Student: The target is a VapC9 PIN-like domain-containing protein from Nanoarchaeota, possibly just one domain of it: MQYKILIDSNVFFIPFYYNYDIIEELKLFLNRKDINYVGLYTLRKNIIEIEDKLKSTRSEKSKKLYKLVLDYINKNNINIIETNKNNEKTDRLIVNISLSGDFIVCTQDKNLRYILRKLKVPVIFYSNKELHIIYGN

The starting design is an 82-residue minibinder: NELISMFLVDLMVDNVKAGRKAAEDGKDKEATKAAIAKDMKRRGKKFAKDDGFSEKEILKKVDELRKFLFDIVDDIYIEVAQ

The predicted pose of the binder on its target:
Amino acid sequence: MQYKILIDSNVFFIPFYYNYDIIEELKLFLNRKDINYVGLYTLRKNIIEIEDKLKSTRSEKSKKLYKLVLDYINKNNINIIETNKNNEKTDRLIVNISLSGDFIVCTQDKNLRYILRKLKVPVIFYSNKELHIIYGN
Amino acid sequence: NELISMFLVDLMVDNVKAGRKAAEDGKDKEATKAAIAKDMKRRGKKFAKDDGFSEKEILKKVDELRKFLFDIVDDIYIEVAQ
Repeated sequence: MQYKILIDSNVFFIPFYYNYDIIEELKLFLNRKDINYVGLYTLRKNIIEIEDKLKSTRSEKSKKLYKLVLDYINKNNINIIETNKNNEKTDRLIVNISLSGDFIVCTQDKNLRYILRKLKVPVIFYSNKELHIIYGN
Repeated sequence: NELISMFLVDLMVDNVKAGRKAAEDGKDKEATKAAIAKDMKRRGKKFAKDDGFSEKEILKKVDELRKFLFDIVDDIYIEVAQ
């Protein structure tokens, strides 16, 4: 079975909040778990939300952070899923997309994790300086 | 049907968020579940009417989702109590 790894926007901030190269560690984690995957993905909507925050912030510190996050996403060749449902909220898009195929979701959002767990969608998250996976029960 | 699927996803996400807020606010779990069930039924009837689906079919799917959501609310209340 080959998965698509769908990455929520809050994950891309981890390198800058915790000095942890989340994408490299994610690839290593997937290999150690013998998880076959076709690629790393995020939604266009996730990118748009970060770009909107970059445009609207008055803080030079935050502006620098958002630029670094966008550069990080681009540097790591994250595949972008385009949808014609850009008016939908991001968490709803993630749930709907994850149900349509063989997805693993990477997210720091506890509400999203509870939903995905009950839907039997595997979830990867960062906690206590390392990655964890929950397969849903 | 994609419209039904999107509706059910919206309903689920909205009510998980409401359940967490209720738990954090210290509201009674059974009162929270009752409020969620009432909201889900109301929204299911409105969706069926507005989008031209069978009310009976939609409310059946809504009730299956409600049972699933109640398990999630139980888990949320346990987490918040810690």

Where do they meet?

Tutor: All structures and binding effects here come from computation, not experiment. The target site is mostly helical, with hydrophobic Val95, Ile115 and Leu119 among many charged and polar residues. Binder helix 1 runs from the target's loop residues Lys85 and Glu88, past Arg92 and Asn96, to Asn111 and Ile115. Binder helix 3 meets target Lys110, Tyr114, Lys118 and Leu119. Each step mutates the parent, meaning the best design so far.

Student: What affinity change is expected for Glu79Met?

Tutor: A decrease, so the parent stays. Binder Glu79, in helix 3, forms a salt bridge with target Lys110 and both hydrogen-bonds to and rests against Tyr114. The methionine variant cannot be placed reliably, but losing the carboxylate is a plausible cause.

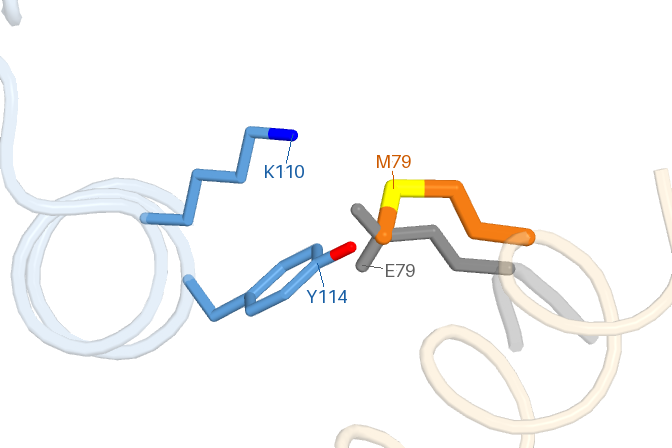
Glu79Met beside target Lys110 and Tyr114, with the old side chain gray, the new one orange and target residues blue. Here and below, any dashes link polar atoms that lie close in one sampled model; some don't hold up in repeat predictions, and the text doesn't count them.

Student: Should Met6Asn enhance or reduce affinity?

Tutor: It is expected to do neither, and is not kept. In helix 1, Met6 lies against target Lys85 and Glu88, while the shorter asparagine only grazes Lys85 and Asn96. That loop packing seems to contribute little.

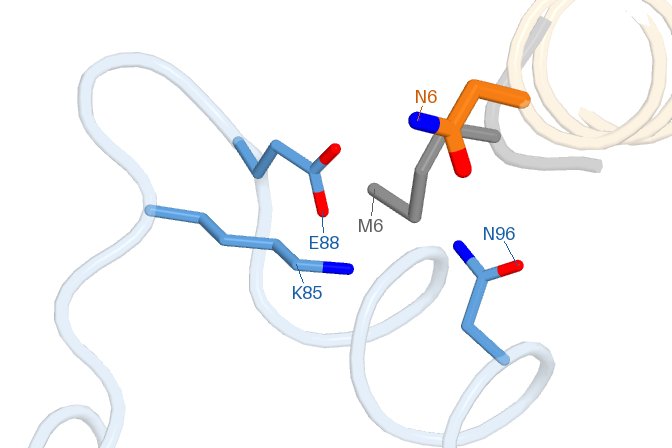
Met6Asn with target Lys85, Glu88 and Asn96.

Student: Will the target be bound less tightly after Asp10His?

Tutor: No, about equally tightly in the prediction, so Asp10 stays. This helix 1 aspartate forms a salt bridge with target Arg92 but sits near negatively charged Glu88. Histidine touches and hydrogen-bonds to both, and binder Glu2 gains packing against target Lys85. Those gains may simply offset the lost salt bridge.

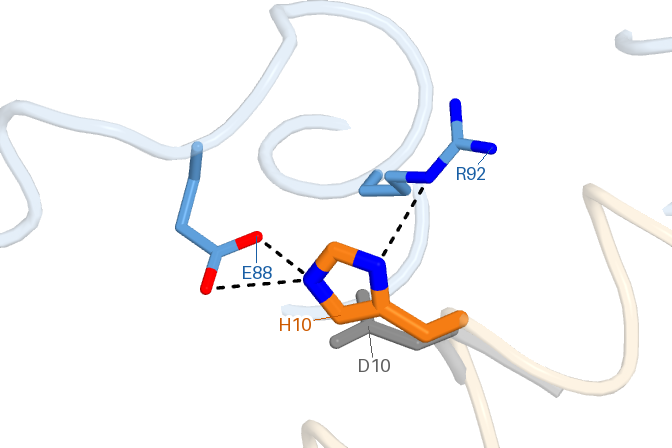
Asp10His with target Glu88 and Arg92.

Student: Is the Asp10Glu variant predicted to be the better binder?

Tutor: No, it is predicted to be comparable, and the parent stands. Glutamate keeps the packing and salt bridge with target Arg92 while avoiding Glu88, which suggests that the repulsion costs little.

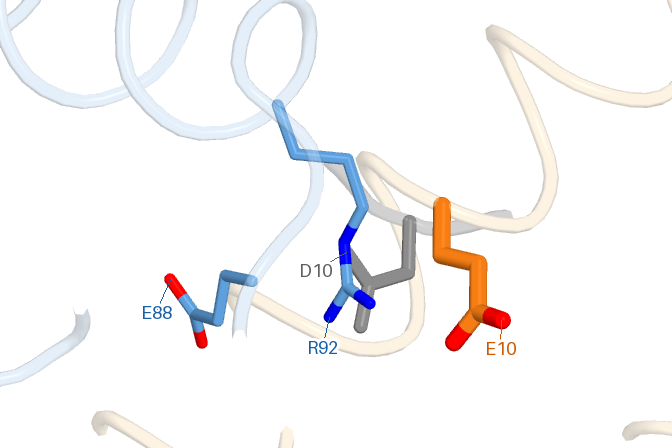
Asp10Glu with target Glu88 and Arg92.

Student: Should Val13Trp bind worse than the parent?

Tutor: Yes, it is predicted to be worse, and is dropped. Val13, in helix 1, sits against target Arg92. No dependable arrangement emerges with tryptophan, so I can only infer that its bulky rings fit poorly where a compact side chain sits.

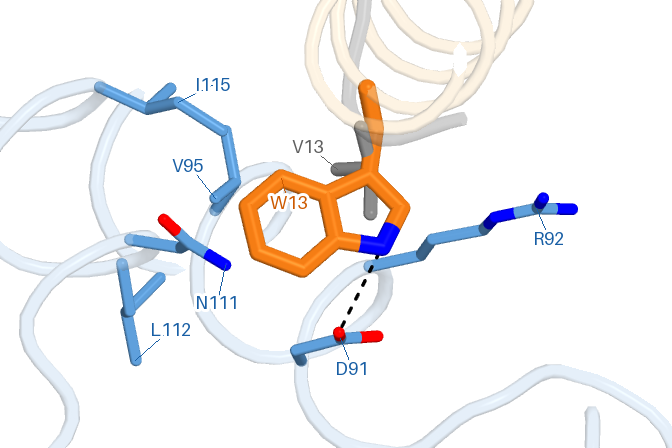
Val13Trp with target Asp91, Arg92, Val95, Asn111, Leu112 and Ile115.

Student: Tell me whether Asp10Tyr affects binding.

Tutor: It doesn't appear to in the prediction, so Asp10 remains. Tyrosine lies against target Glu88 and Arg92, giving up the salt bridge. Binder Met6 loses its packing with target Glu88, binder Val9 loses its packing with target Arg92, and binder Arg43 comes near that same positive arginine. Position 10 seems to tolerate quite different chemistries.

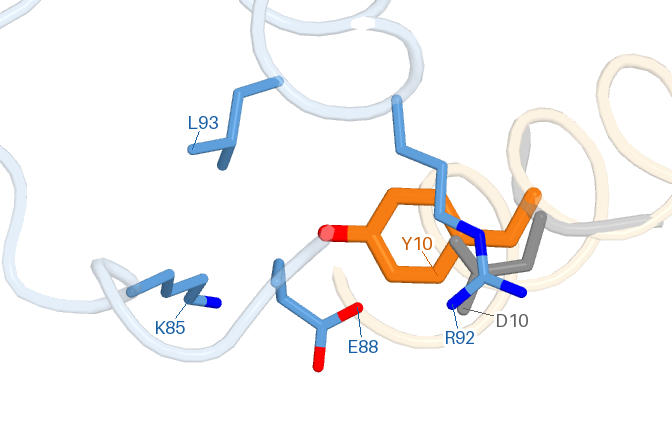
Asp10Tyr with target Lys85, Glu88, Arg92 and Leu93.

Student: What change in affinity is expected from Met12Val?

Tutor: None to speak of, and Met12 stays. Either side chain reaches target Ile115 from helix 1, so a smaller hydrophobic residue apparently suffices.

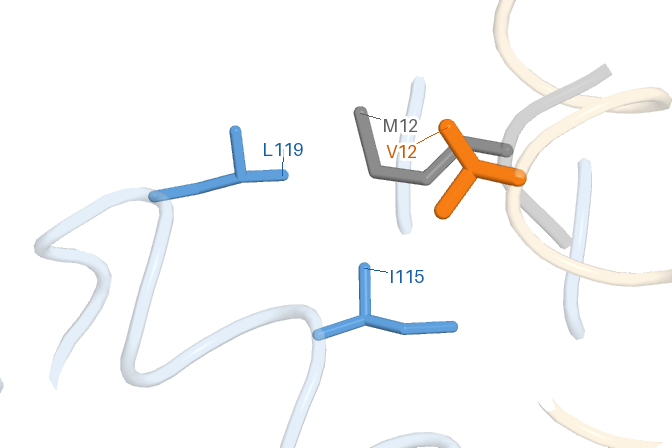
Met12Val with target Ile115 and Leu119.

Student: Is Val9Glu expected to be affinity-enhancing or affinity-reducing?

Tutor: It is expected to be reducing, so valine is retained. Val9, in helix 1, nestles against target Arg92, Val95 and Asn96. The variant's placement is uncertain, but partly burying a charge beside Val95 could cost more than pairing with Arg92 would repay.

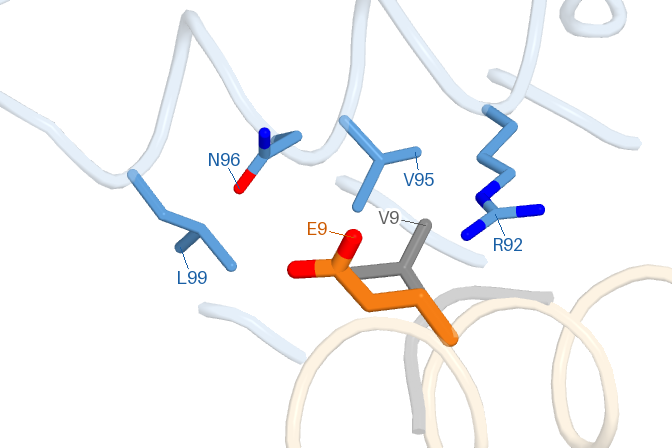
Val9Glu with target Arg92, Val95, Asn96 and Leu99.

Student: Will the target be held less tightly after Asp75Glu?

Tutor: No, more tightly by prediction, and this becomes the parent. In helix 3, Asp75 touches target Tyr114 and forms a salt bridge with Lys118. Glutamate keeps both contacts and also pairs with Arg117, so its extra reach may help. Binder Glu2 also gains packing against target Lys85, leaving the cause less certain.

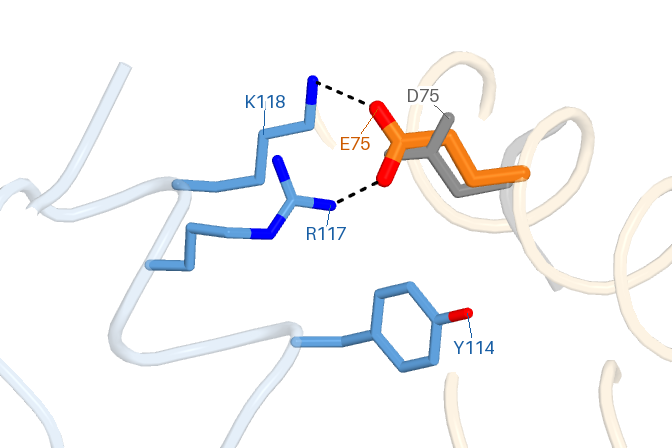
Asp75Glu with target Tyr114, Arg117 and Lys118.

Student: Is Ser5Gln predicted to make a better binder than this parent?

Tutor: Yes, it is predicted to be far better, and is carried forward with Glu75. Ser5, in helix 1, hardly reaches target Asn96, whereas the longer glutamine hydrogen-bonds to it. That bond plausibly explains the gain, which comes even though binder Glu2 loses its packing against target Lys85.

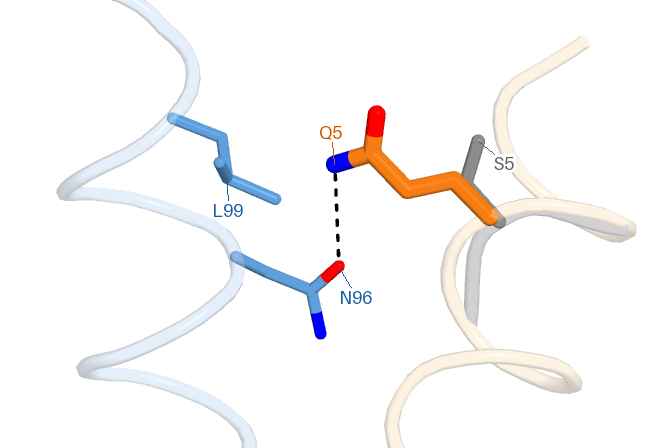
Ser5Gln with target Asn96 and Leu99.

Student: In deciding what to keep, should we expect Phe68Met to bind worse than the parent?

Tutor: No, it is predicted to bind far better, and joins Gln5 and Glu75 in the new parent. Phe68, in helix 3, contacts target Lys118 and Leu119, while methionine contacts only Lys118. A flexible chain may fit more comfortably than a rigid ring, but the contacts do not explain so large a gain.

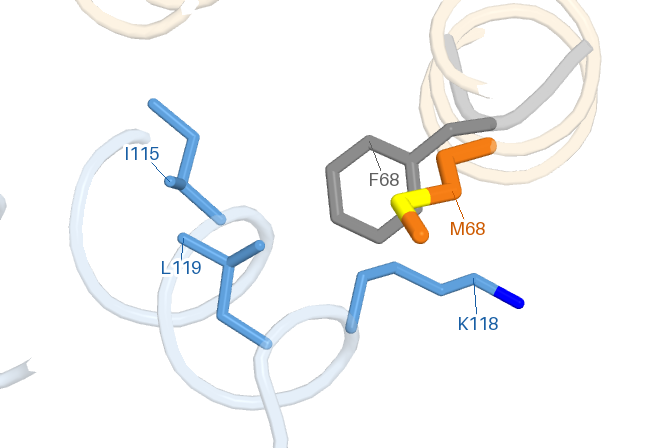
Phe68Met with target Ile115, Lys118 and Leu119.

Student: Does Val16Gln affect how the binder holds the target?

Tutor: It seems to: predicted binding weakens, so Val16 stays. This helix 1 valine rests against target Asn111 and Ile115. Glutamine keeps both contacts and adds a hydrogen bond to the Asn111 backbone. Perhaps that bond cannot repay the cost of stripping water from a larger, polar side chain.

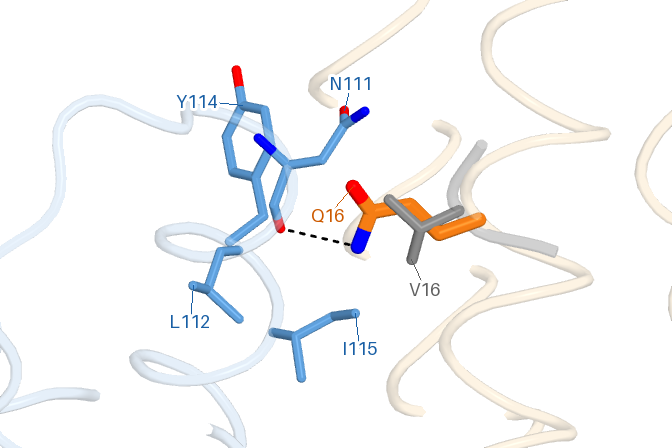
Val16Gln with target Asn111, Leu112, Tyr114 and Ile115.

Student: What is the expected affinity change for Ser54Asp?

Tutor: Essentially none, and the parent is unchanged. Position 54 lies in a binder loop, where neither residue makes lasting contact with the target.

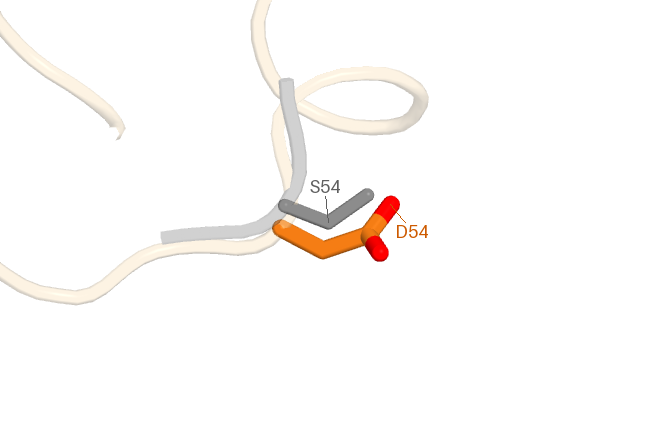
Ser54Asp, with no target residue near enough to be drawn.

Student: Should Val13Glu raise or lower affinity?

Tutor: It is expected to lower it greatly, and is dropped. In this parent, Val13 touches target Arg92 and Ile115. Glutamate keeps those contacts and hydrogen-bonds to the Arg92 backbone, but presses against negatively charged Asp91. Among other shifts, binder Lys17 loses its salt bridge with target Asp91 and sits near target Lys89 instead of Arg92. Repulsion and the lost pairing probably hurt. Taken with the tryptophan result, this suggests that position 13 needs to be both small and nonpolar.

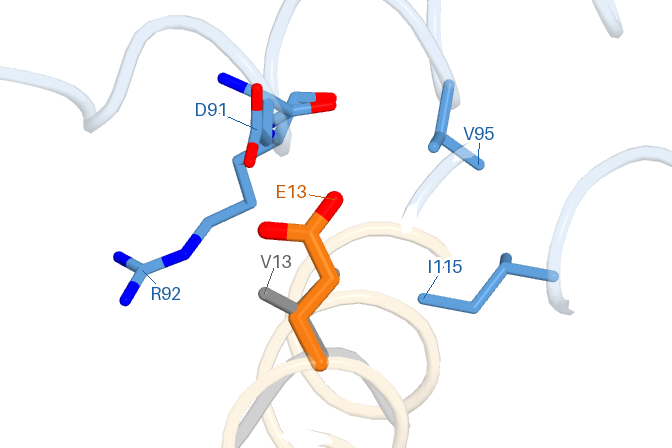
Val13Glu with target Asp91, Arg92, Val95 and Ile115.

Student: Will binding be looser after the reversal Glu75Asp?

Tutor: No, it is modelled as about equally tight, so Glu75 stays. Aspartate still touches target Tyr114 but loses the salt bridge with Arg117. That bridge seems dispensable now that binder Gln5 and Met68 are present, so a mutation's benefit may depend on its background.

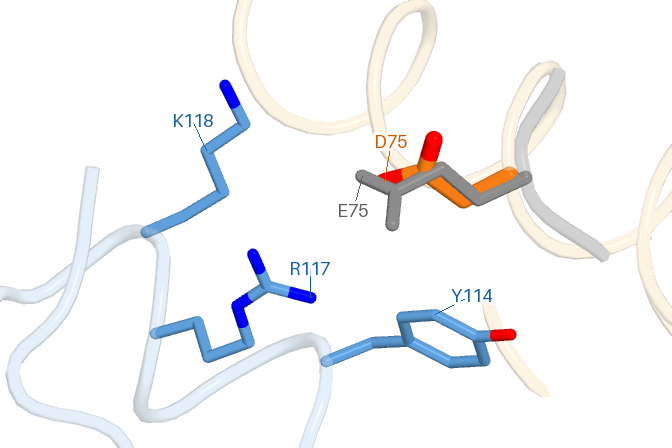
Glu75Asp with target Tyr114, Arg117 and Lys118.

Student: Is Ile76Lys predicted to give the better binder?

Tutor: No, it is predicted to be far worse, and is not kept. Ile76, in helix 3, leans on target Tyr114, which lysine only brushes. Binder Val16 and Arg20 lose packing against target Asn111, as does binder Asp71 against target Lys118, although binder Glu75 gains a salt bridge with that lysine. Replacing a hydrophobic support with a charge seems to unsettle both helices.

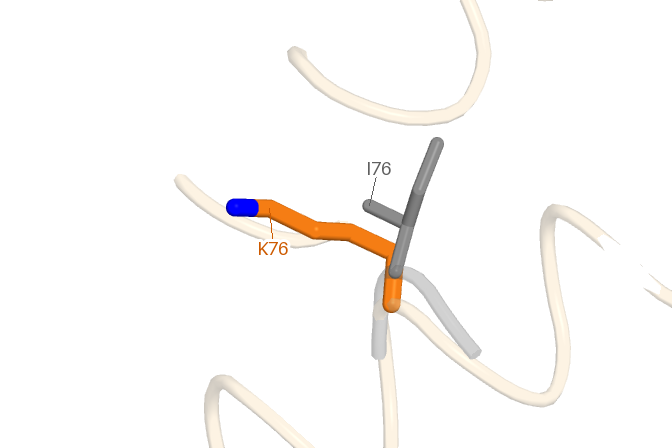
Ile76Lys, with the old binder laid onto the new pose and no target residue near enough to be drawn.

Student: Should Glu79Asp bind worse than the parent?

Tutor: Yes, it is predicted to be worse, so Glu79 stays. Aspartate preserves the salt bridge with target Lys110 but loses the hydrogen bond to Tyr114. Together with the methionine step, this suggests that the position needs both the carboxylate and the reach.

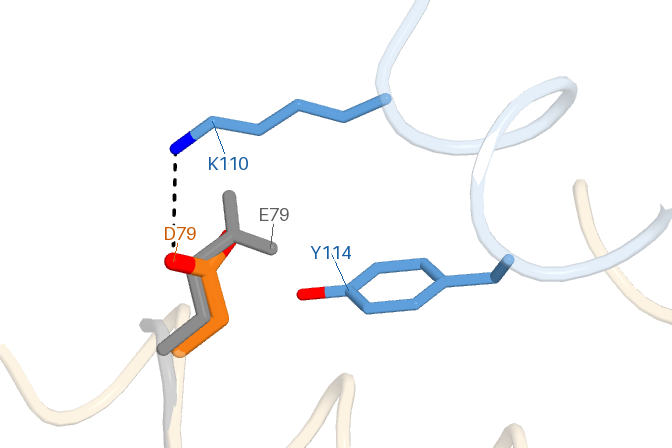
Glu79Asp with target Lys110 and Tyr114.

Student: Which design comes out best overall?

Tutor: The one carrying Ser5Gln, Phe68Met and Asp75Glu. It has a confidently modelled interface and is predicted to bind far better than the start: NELIQMFLVDLMVDNVKAGRKAAEDGKDKEATKAAIAKDMKRRGKKFAKDDGFSEKEILKKVDELRKMLFDIVDEIYIEVAQ

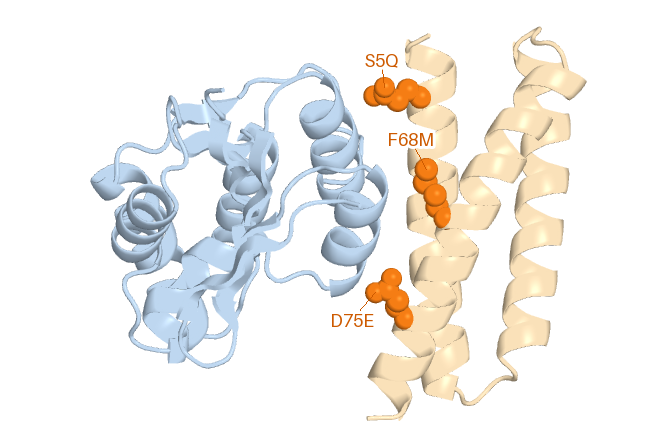
The final complex, with the target pale blue, the binder pale orange and side chains that differ from the start as orange spheres.

Student: So what does this target want from a binder?

Tutor: On binder helix 1, the predictions favor Gln5 for hydrogen bonding to target Asn96, and compact, nonpolar residues at 9, 13 and 16 against the target surface formed by Arg92, Val95, Asn111 and Ile115. On helix 3, they favor methionine over phenylalanine at 68, beside target Lys118, a hydrophobic Ile76 against target Tyr114, and a Glu79 long enough to reach both that tyrosine and target Lys110.

Binder position 75 takes either acidic residue in the final background, and positions 6, 10, 12 and 54 tolerate the substitutions tried. Binder Glu2, Asp14, Lys17, Arg20, Asp71 and Ile72 also contact the target, but no step tests them. The predictions argue against glutamate at 9 or 13, a bulky ring at 13, glutamine at 16, lysine at 76, and a shorter or uncharged side chain at 79.